# Editing a minibinder against a HAD family phosphatase

The target is a HAD family phosphatase from unclassified Chloroflexota, or possibly one domain of it: MTISAIIFDLGGVLLRTADFAPREKLAIRLGMSRGELEQIIFAGESGDKVQRGEITSQQHWSNLATQFHYSDVKIYQLVEEFFATDEIDTNLLGFIRHLHKTYKTGLLSNAFDDLRQIITERWHFGDAFDNMVISAEVGLVKPDPHIYHLAVEQLGVKAEQAVFVDDMQHNIDGAKRVGMLGIHFRNPQQMRRELEQLLNGHNG

The starting binder has 73 residues: MNFAKLSREEAIRYFYLYMKRWKELSKYGPNAPKEEKYAARRAIRELYHEILAKGVTVDELSEAVKKLKEADK

Co-folded model of the target and the binder:
């Protein structure tokens, strides 16, 4: 089967936290580990709902403000601090733009309702992708098989023609279960090497 | 609008008004007007950073917003 599409996760792949110190300091102020804080923000009852688009990001932050006994301003400070050192890997973005000349490129992200605006208005990289699937917009989250089917359908390819790149093994496992190839992202150099091997092996 | 030209007091008042607007728009959940909601969210972010750049601490901002909320009651 010829590979014709490459689909990328955002968080932990194209968007990475450059310095965890702000998150660690924030977690200490809240009396928890960084991992516990990240779990509260991205998972649990409120985090799961916001990633499915059942509540807005504003409602999610209000839920957390209640949980932490924070004012509206204080929860907003938390949001700004938590995400302060998240950076787009511009070298990897350049590579994706190069792939885009030859392959269909997609983004598939478990994320909140405001992500598309942020990509369009702050980061300006939406044109690197033929399609973007954002969990809050579609009501599905990785590793649900339906979100992978949606992603390949919107790119107009079969699952077996698509490579999925994600830093979470369980999301890669989900992609493979629907027939996609997978690369478990650990760093850009490793990912590019493995992708090149797949492209040469399947397109040859 | 260029928020950098606002006074501290004006920036704080706009910050409060956009936070209020963002909360109001979000009450609609999935039916929220996306463009208006995102415009309010963007304004809040810009104003927050501008307010801090003007030397206002987060504690001072929190107290000022509390007073504005009380005045609205």
């Amino acid at each position: 089967m010829t590979i014709s599409a490459i689909i990328f996760d955002l968080g932990g792949v194209l968007l990475r936290t450059a310095d965890f110190a702000p998150r660690e300091k924030l977690a200490i102020r809240l009396g928890m580990s960084r991992g516990e804080l990240e779990q509260i923000i991205f998972a649990g009852e409120s985090g799961d709902k916001v990633q499915r688009g059942e509540i807005t990001s504003q409602q999610h932050w209000s839920n957390l403000a209640t949980q932490f006994h924070y004012s509206d301003v204080k929860i907003y400070q938390l949001v700004e601090e938590f995400f302060a050192t998240d950076e787009i890997d511009t070298n990897l973005l350049g590579f994706i733009r190069h792939l885009h000349k030859t392959y269909k490129t997609g983004l598939l992200s478990n994320a909140f309702d405001d992500l598309r605006q942020i990509i369009t208005e702050r980061w300006h990289f939406g044109d690197a992708f033929d399609n973007m699937v954002i969990s809050a917009e579609v009501g599905l989250v990785k590793p649900d098989p339906h979100i992978y089917h949606l992603a390949v359908e919107q790119l107009g390819v079969k699952a077996e023609q698509a490579v999925f790149v994600d830093d979470m093994q369980h999301n890669i496992d989900g992609a493979k279960r629907v027939g996609m190839l997978g690369i478990h992202f650990r760093n850009p150099q490793q990912m590019r090497r493995e992708l090149e091997q797949l492209l040469n092996g399947h397109n040859g | 609008m260029n928020f950098a030209k606002l006074s501290r007091e004006e920036a704080i008042r706009y910050f409060y008004l956009y936070m209020k607007r963002w909360k109001e728009l979000s009450k609609y959940g999935p039916n929220a007007p996306k463009e208006e909601k995102y415009a309010a969210r963007r304004a809040i972010r810009e104003l927050y950073h501008e307010i801090l750049a003007k030397g206002v601490t987060v504690d001072e901002l929190s107290e000022a917003v509390k007073k504005l909320k009380e005045a609205d009651k």

The site is mostly helical. It includes target T56, Q58 and Q59, a stretch from S71 to E80 that offers V73 and Y76 for packing, and a largely charged patch from D113 to R122. Three binder helices meet this surface.

All structures and binding outcomes here come from computation, and none from laboratory measurement. Each round edits the binder's current lead, meaning the best design so far, and is judged against it.

## 1. What comes of W to L at position 22, Y to K at position 48 and S to Y at position 62?

The variant is predicted to bind much more weakly. At the start, binder W22 rests on target Q58, binder Y48 lies across target Y76, Q77 and E80, and binder S62 hydrogen-bonds to target S71. The edits could disturb all of these, but the variant cannot be placed reliably enough to tell.

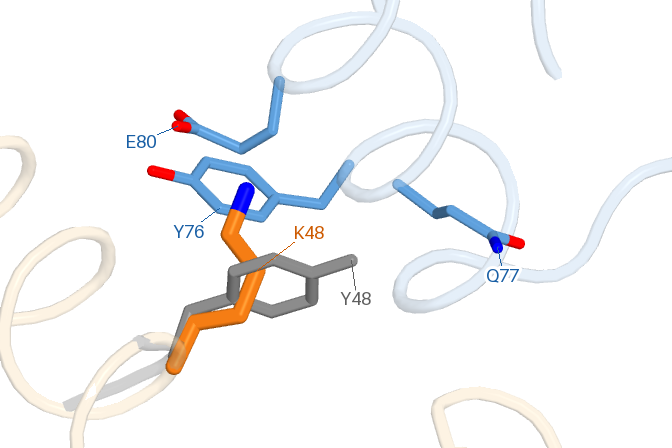
Y to K at position 48, overlaid on the earlier pose near target Y76, Q77 and E80, with the old side chain gray, the new one orange and target residues blue. These views use one predicted model apiece and draw its polar contacts as dashes; the text follows the consensus of the predictions, so the two can differ.

## 2. How do G to H at position 29, Y to T at position 38 and R to H at position 41 fare?

Predicted binding is far weaker. Binder H41 keeps neither arginine's hydrogen bond to target Y76 nor its salt bridge to target E80. Binder T38 reaches target Q117 and E121 but gives up tyrosine's contacts with target D113 and D114, and binder H29 finds no steady partner. Shorter side chains on helix 2 may be the problem.

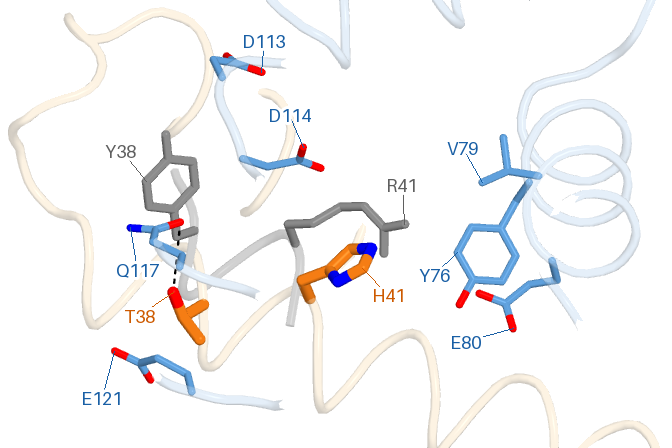
Y to T at position 38 and R to H at position 41, with target Y76, E80, D113 and Q117.

## 3. What about G to S at position 29, Y to N at position 38 and Y to F at position 48?

This design is also expected to bind much more weakly. Binder N38 trades tyrosine's broad contacts for a hydrogen bond to target E121. Lacking the hydroxyl, binder F48 stays on target Y76 and Q77 but leaves E80, while binder S29 makes no lasting contact. The three effects cannot be separated.

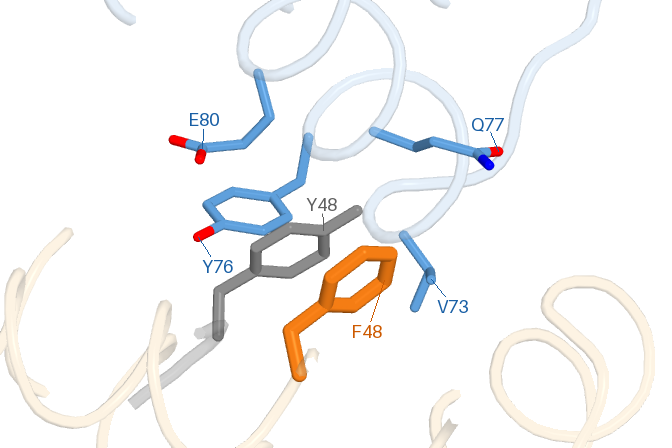
Y to F at position 48, beside target Y76, Q77 and E80.

## 4. What does S to D at position 62 do?

The binder is predicted to bind more tightly, and this design becomes the current lead. Like serine, aspartate hydrogen-bonds to target S71 and sits against target V73. Nearby, binder D59 gains a salt bridge to target K74, though binder R45 loses one to target E80. A compact, negatively charged hydrogen-bond acceptor plausibly suits a spot with a serine and a lysine close by.

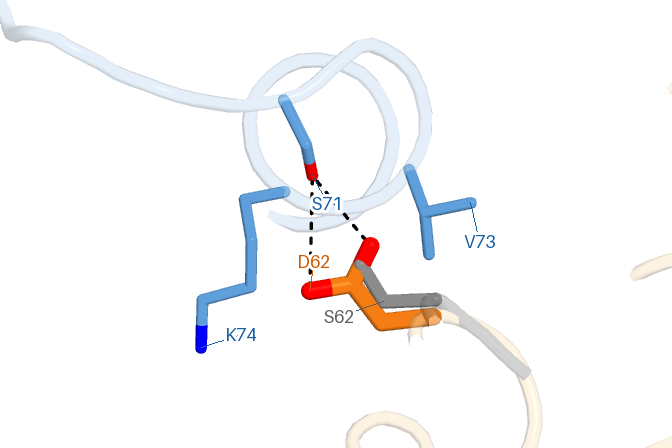
S to D at position 62, with target S71, V73 and K74.

## 5. What follows from R to N at position 42, R to W at position 45 and D to Y at position 62?

Modelled binding weakens sharply, and no dependable bound arrangement emerges. In the current lead, binder R42 pairs with target E121, binder R45 lies against target R122, and binder D62 bonds to target S71. Lost charge pairing and added aromatic bulk are both possible causes.

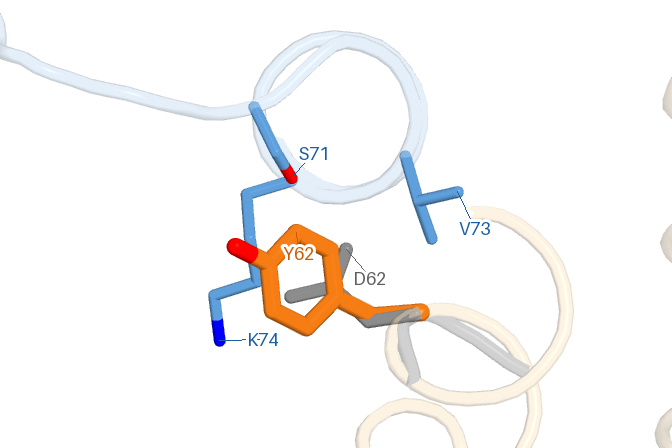
D to Y at position 62, overlaid on the earlier pose beside target S71, V73 and K74.

## 6. How does S to E at position 26 affect binding?

Predicted binding is about the same, so serine stays. Glutamate still contacts target Q58 and hydrogen-bonds with Q59, but no longer touches target T56. Elsewhere, binder R45 regains its salt bridge to target E80 as binder K37 loses its bridge to target D113. Such exchanges may cancel out.

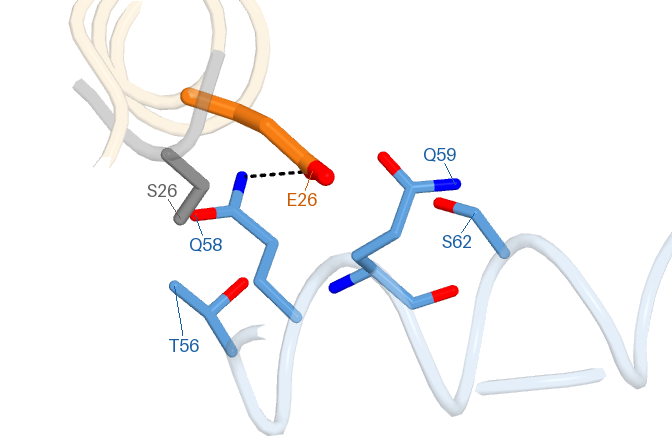
S to E at position 26, near target T56, Q58 and Q59.

## 7. What happens with K to H at position 23, P to A at position 30 and L to F at position 61?

The result is predicted to bind far more weakly. Binder H23 offers target D72 a hydrogen bond in place of lysine's salt bridge and leaves target Q58. Binder A30 loses proline's contact with target E54, while binder F61 remains on target V73. Binder R41 also comes off target Y76, so the cost may be spread across the interface.

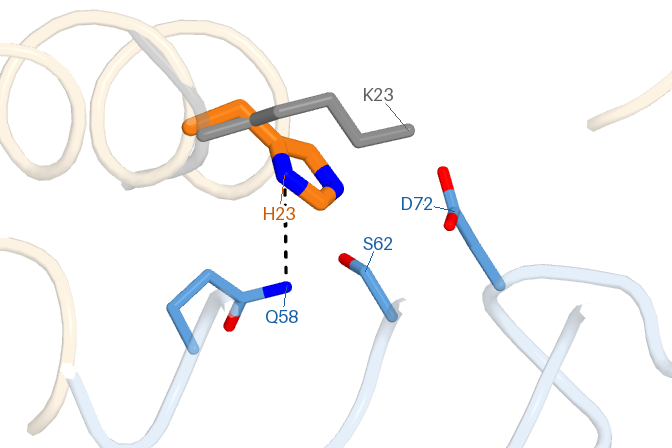
K to H at position 23, with target Q58, S62 and D72.

## 8. Where do Y to W at position 38, R to K at position 42 and Y to K at position 48 take the design?

They give much weaker predicted binding. Binder W38 keeps tyrosine's packing against target Q117, I118 and E121, and binder K48 adds polar bonds to target Q77 and E80. Binder K42, however, loses the salt bridge to target E121 despite keeping its charge. Arginine's reach at 42 or the ring at 48 may matter more than the added bonds.

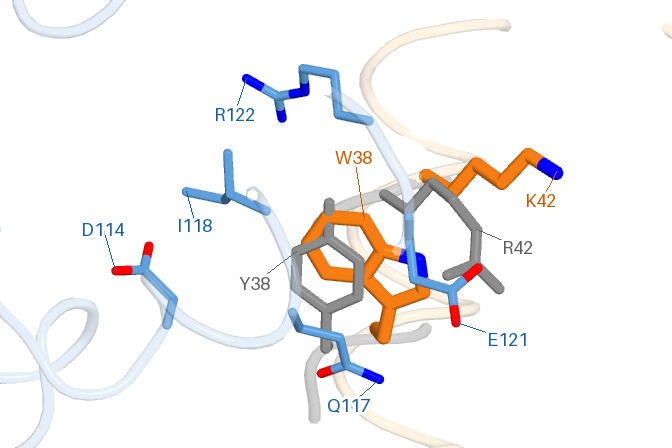
Y to W at position 38 and R to K at position 42, facing target Q117, I118 and E121.

## 9. What is the effect of R to D at position 41, R to E at position 45 and V to A at position 65?

The design is computed to bind more weakly. Reversing the charge at binder position 45 creates a salt bridge to target R122 but puts an acid beside target E80, exchanging one like-charge neighbor for another. Binder D41 loses target Y76, and the small binder A65 only grazes target V73. Each could contribute.

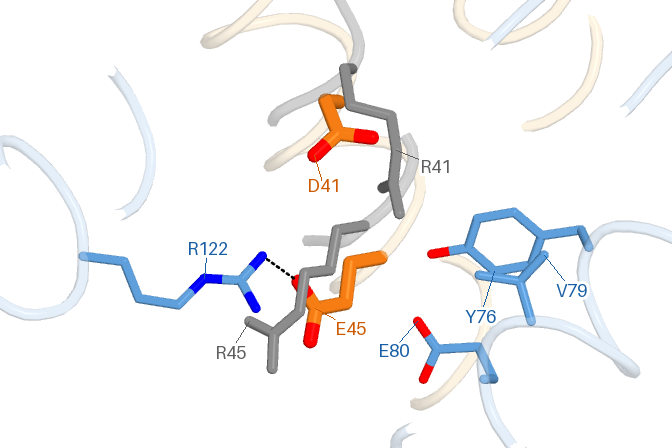
R to E at position 45 and R to D at position 41, with target Y76, E80 and R122.

## 10. How do Y to F at position 38, R to F at position 41 and K to L at position 69 turn out?

Binding is predicted to weaken. Binder F38 still leans on target Q117 and E121 but leaves I118. Binder F41 touches target Y76 without arginine's hydrogen bond, and binder L69 cannot form lysine's salt bridge to target D72. Hydrophobic packing seems not to repay the polar contacts lost.

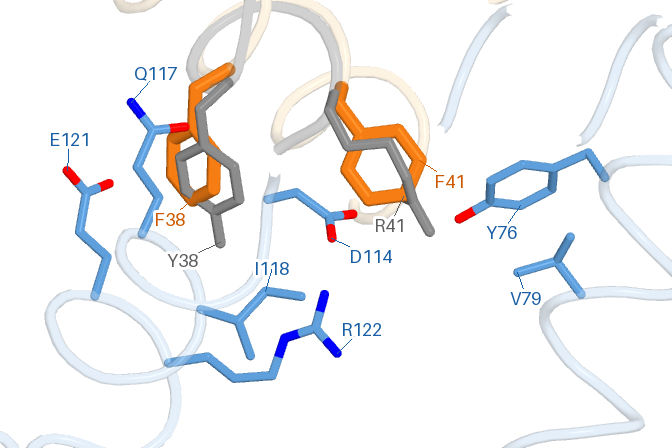
Y to F at position 38 and R to F at position 41, near target Y76, Q117 and E121.

## 11. What comes of F to W at position 15, K to Q at position 37 and Y to N at position 38?

This variant is predicted to bind more tightly, and all three edits pass into the current lead. Where binder F15 only brushes target V73, the larger W15 spreads over target D72, V73 and Y76. Binder Q37 gives up the salt bridge to target D113, binder N38 keeps only target Q117, and binder R41 shifts from target Y76 to D114 and Q117.

Tryptophan's broad ring is a plausible source of the gain, but no variant isolates it. Binder N38 also appears in the unfavorable round 3, so a group's outcome says little about each member.

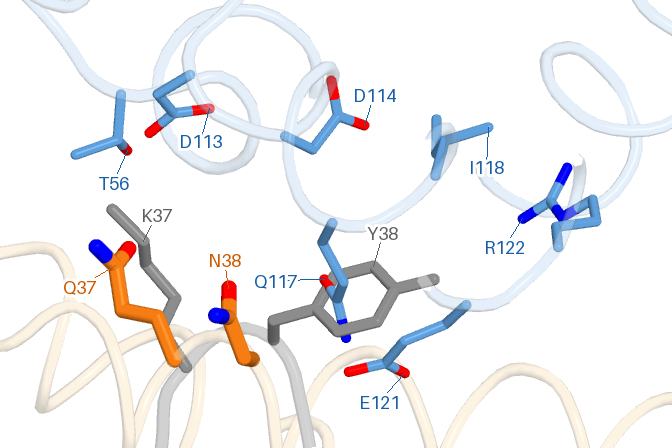
Y to N at position 38 and K to Q at position 37, with target T56, D113 and Q117.

## 12. What about W to N at position 22, K to T at position 23 and D to L at position 62?

A large drop in binding is predicted, with no trustworthy placement on the target. The edits replace two helix 1 side chains that rest on target Q58, one of which also pairs with target D72, along with the aspartate that bonds to target S71. Disturbing helices 1 and 3 together may be too much.

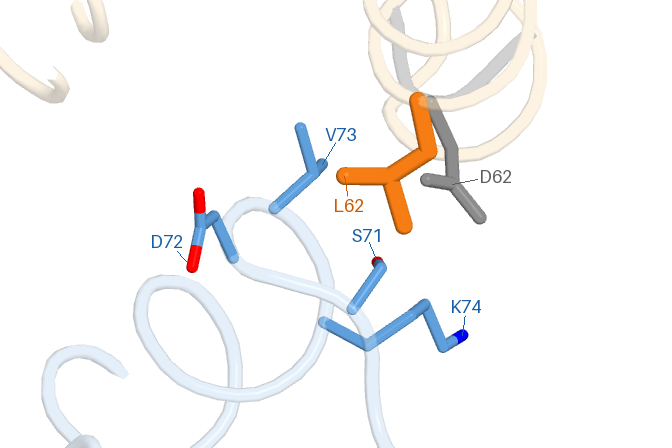
D to L at position 62, overlaid on the earlier pose near target S71, D72, V73 and K74.

## 13. What does N to L at position 38 do?

With leucine, the binder is expected to bind more weakly. Both residues pack against target Q117 and share a backbone hydrogen bond with it. Binder R41 swaps its hydrogen bond to target Q117 for a salt bridge to target D114. These contacts do not clearly explain the decline.

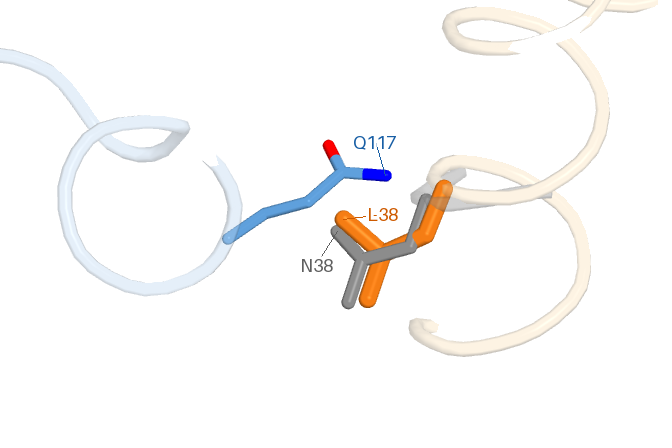
N to L at position 38, beside target Q117.

## 14. How do S to N at position 26, A to S at position 43 and V to P at position 58 fare?

Computed binding is essentially unchanged, and the edits are not kept. Binder N26 reproduces serine's contacts with target T56, Q58 and Q59, and binder P58 meets target Q77 as valine does. Binder position 43 has no steady contact either way.

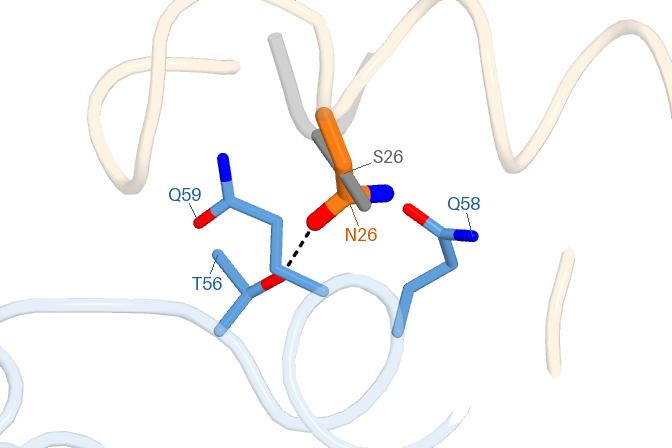
S to N at position 26, with target T56, Q58 and Q59.

## 15. What happens with R to K at position 45?

The variant is predicted to bind about as tightly as the current lead, which keeps arginine. Lysine gains a salt bridge to target E80 but stops packing against target R122, while remaining near its positive charge. The trade appears even.

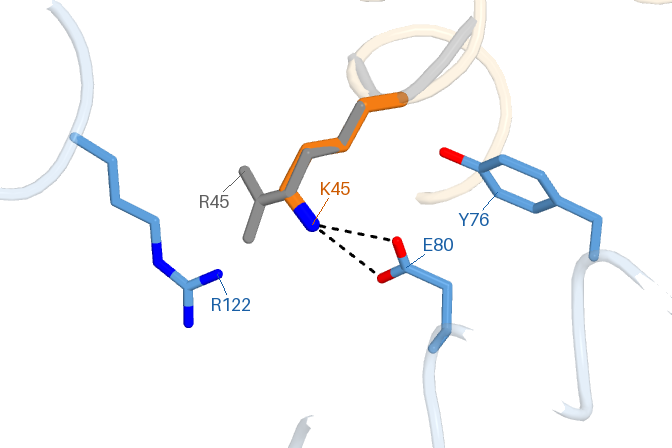
R to K at position 45, near target Y76, E80 and R122.

## 16. How does L to V at position 61 affect binding?

Predicted binding holds level, so leucine stays. Valine still touches target V73, and binder P30 picks up a contact with target E54. A smaller hydrophobic side chain seems sufficient here.

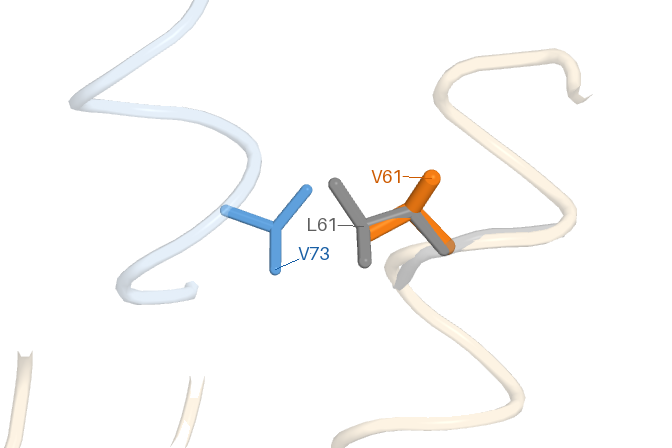
L to V at position 61, beside target V73.

## 17. What does D to L at position 62 do on its own?

The binder is predicted to bind more weakly. Leucine keeps the packing against target V73 but cannot make aspartate's hydrogen bond to target S71. Binder D59 also loses its salt bridge to target K74, and binder W15 its contact with target D72. This supports a polar role for position 62 and suggests that the other edits contribute to the larger drop in round 12.

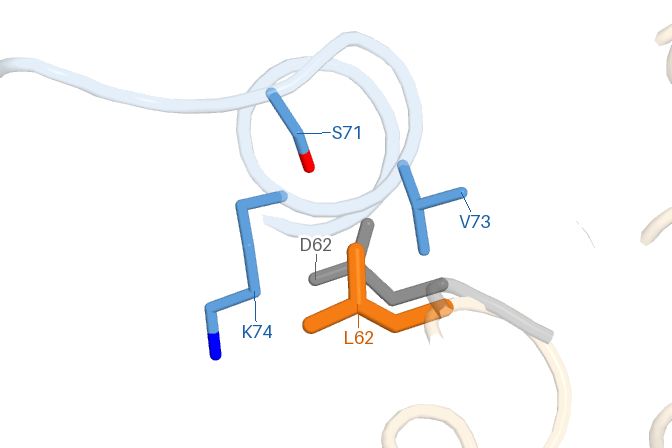
D to L at position 62, with target S71, V73 and K74.

## 18. What follows from I to Y at position 44, R to W at position 45 and D to F at position 62?

Much weaker binding is predicted, and the variant's placement is too uncertain to read contacts from. In the current lead, binder I44 meets target Y76, binder R45 meets target R122, and binder D62 bonds to target S71. Three aromatic rings may crowd these spots, and phenylalanine cannot supply that hydrogen bond.

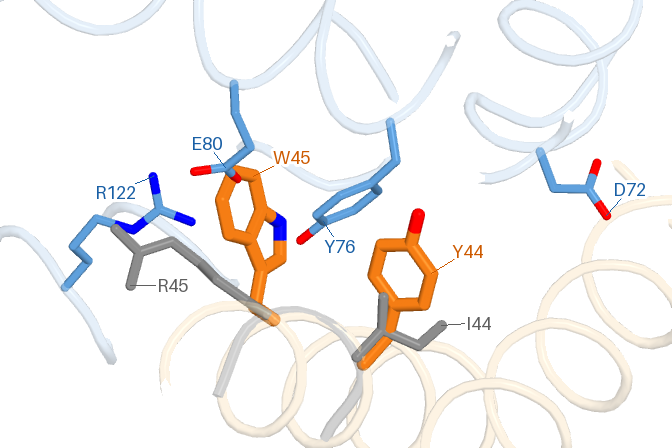
R to W at position 45 and I to Y at position 44, overlaid on the earlier pose near target Y76, E80 and R122.

## Which design comes out best?

The best is the round 11 design, predicted to bind much more tightly than the start through a confidently modelled interface. It carries F to W at position 15, K to Q at position 37, Y to N at position 38 and S to D at position 62.

Its sequence is: MNFAKLSREEAIRYWYLYMKRWKELSKYGPNAPKEEQNAARRAIRELYHEILAKGVTVDELDEAVKKLKEADK

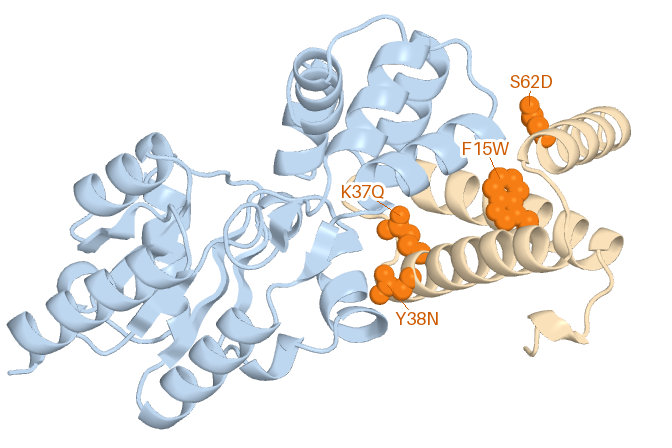
The final complex, with the target pale blue, the binder pale orange and side chains that differ from the start as orange spheres.

## What does this target want from a binder?

The predictions favor hydrophobic cover for target V73 and Y76, supplied by binder W15, I44, Y48, L61 and V65, with polar partners around it. Single edits give the clearest preferences: aspartate over serine or leucine at binder position 62, beside target S71, and asparagine over leucine at position 38, beside target Q117.

The favored design also keeps binder W22 on target Q58, binder K23 paired with target D72, and the long binder arginines R41 and R42 reaching target D114, Q117 and E121. Support for these comes only from grouped edits. Binder positions 26, 43, 58 and 61 tolerate some change, and position 45 accepts lysine.

The predictions argue against losing the hydrogen bond at binder position 62. Less certainly, they disfavor aromatic bulk at 45 or 62, shorter side chains at 22, 23, 41 or 42, and replacing tyrosine at 48.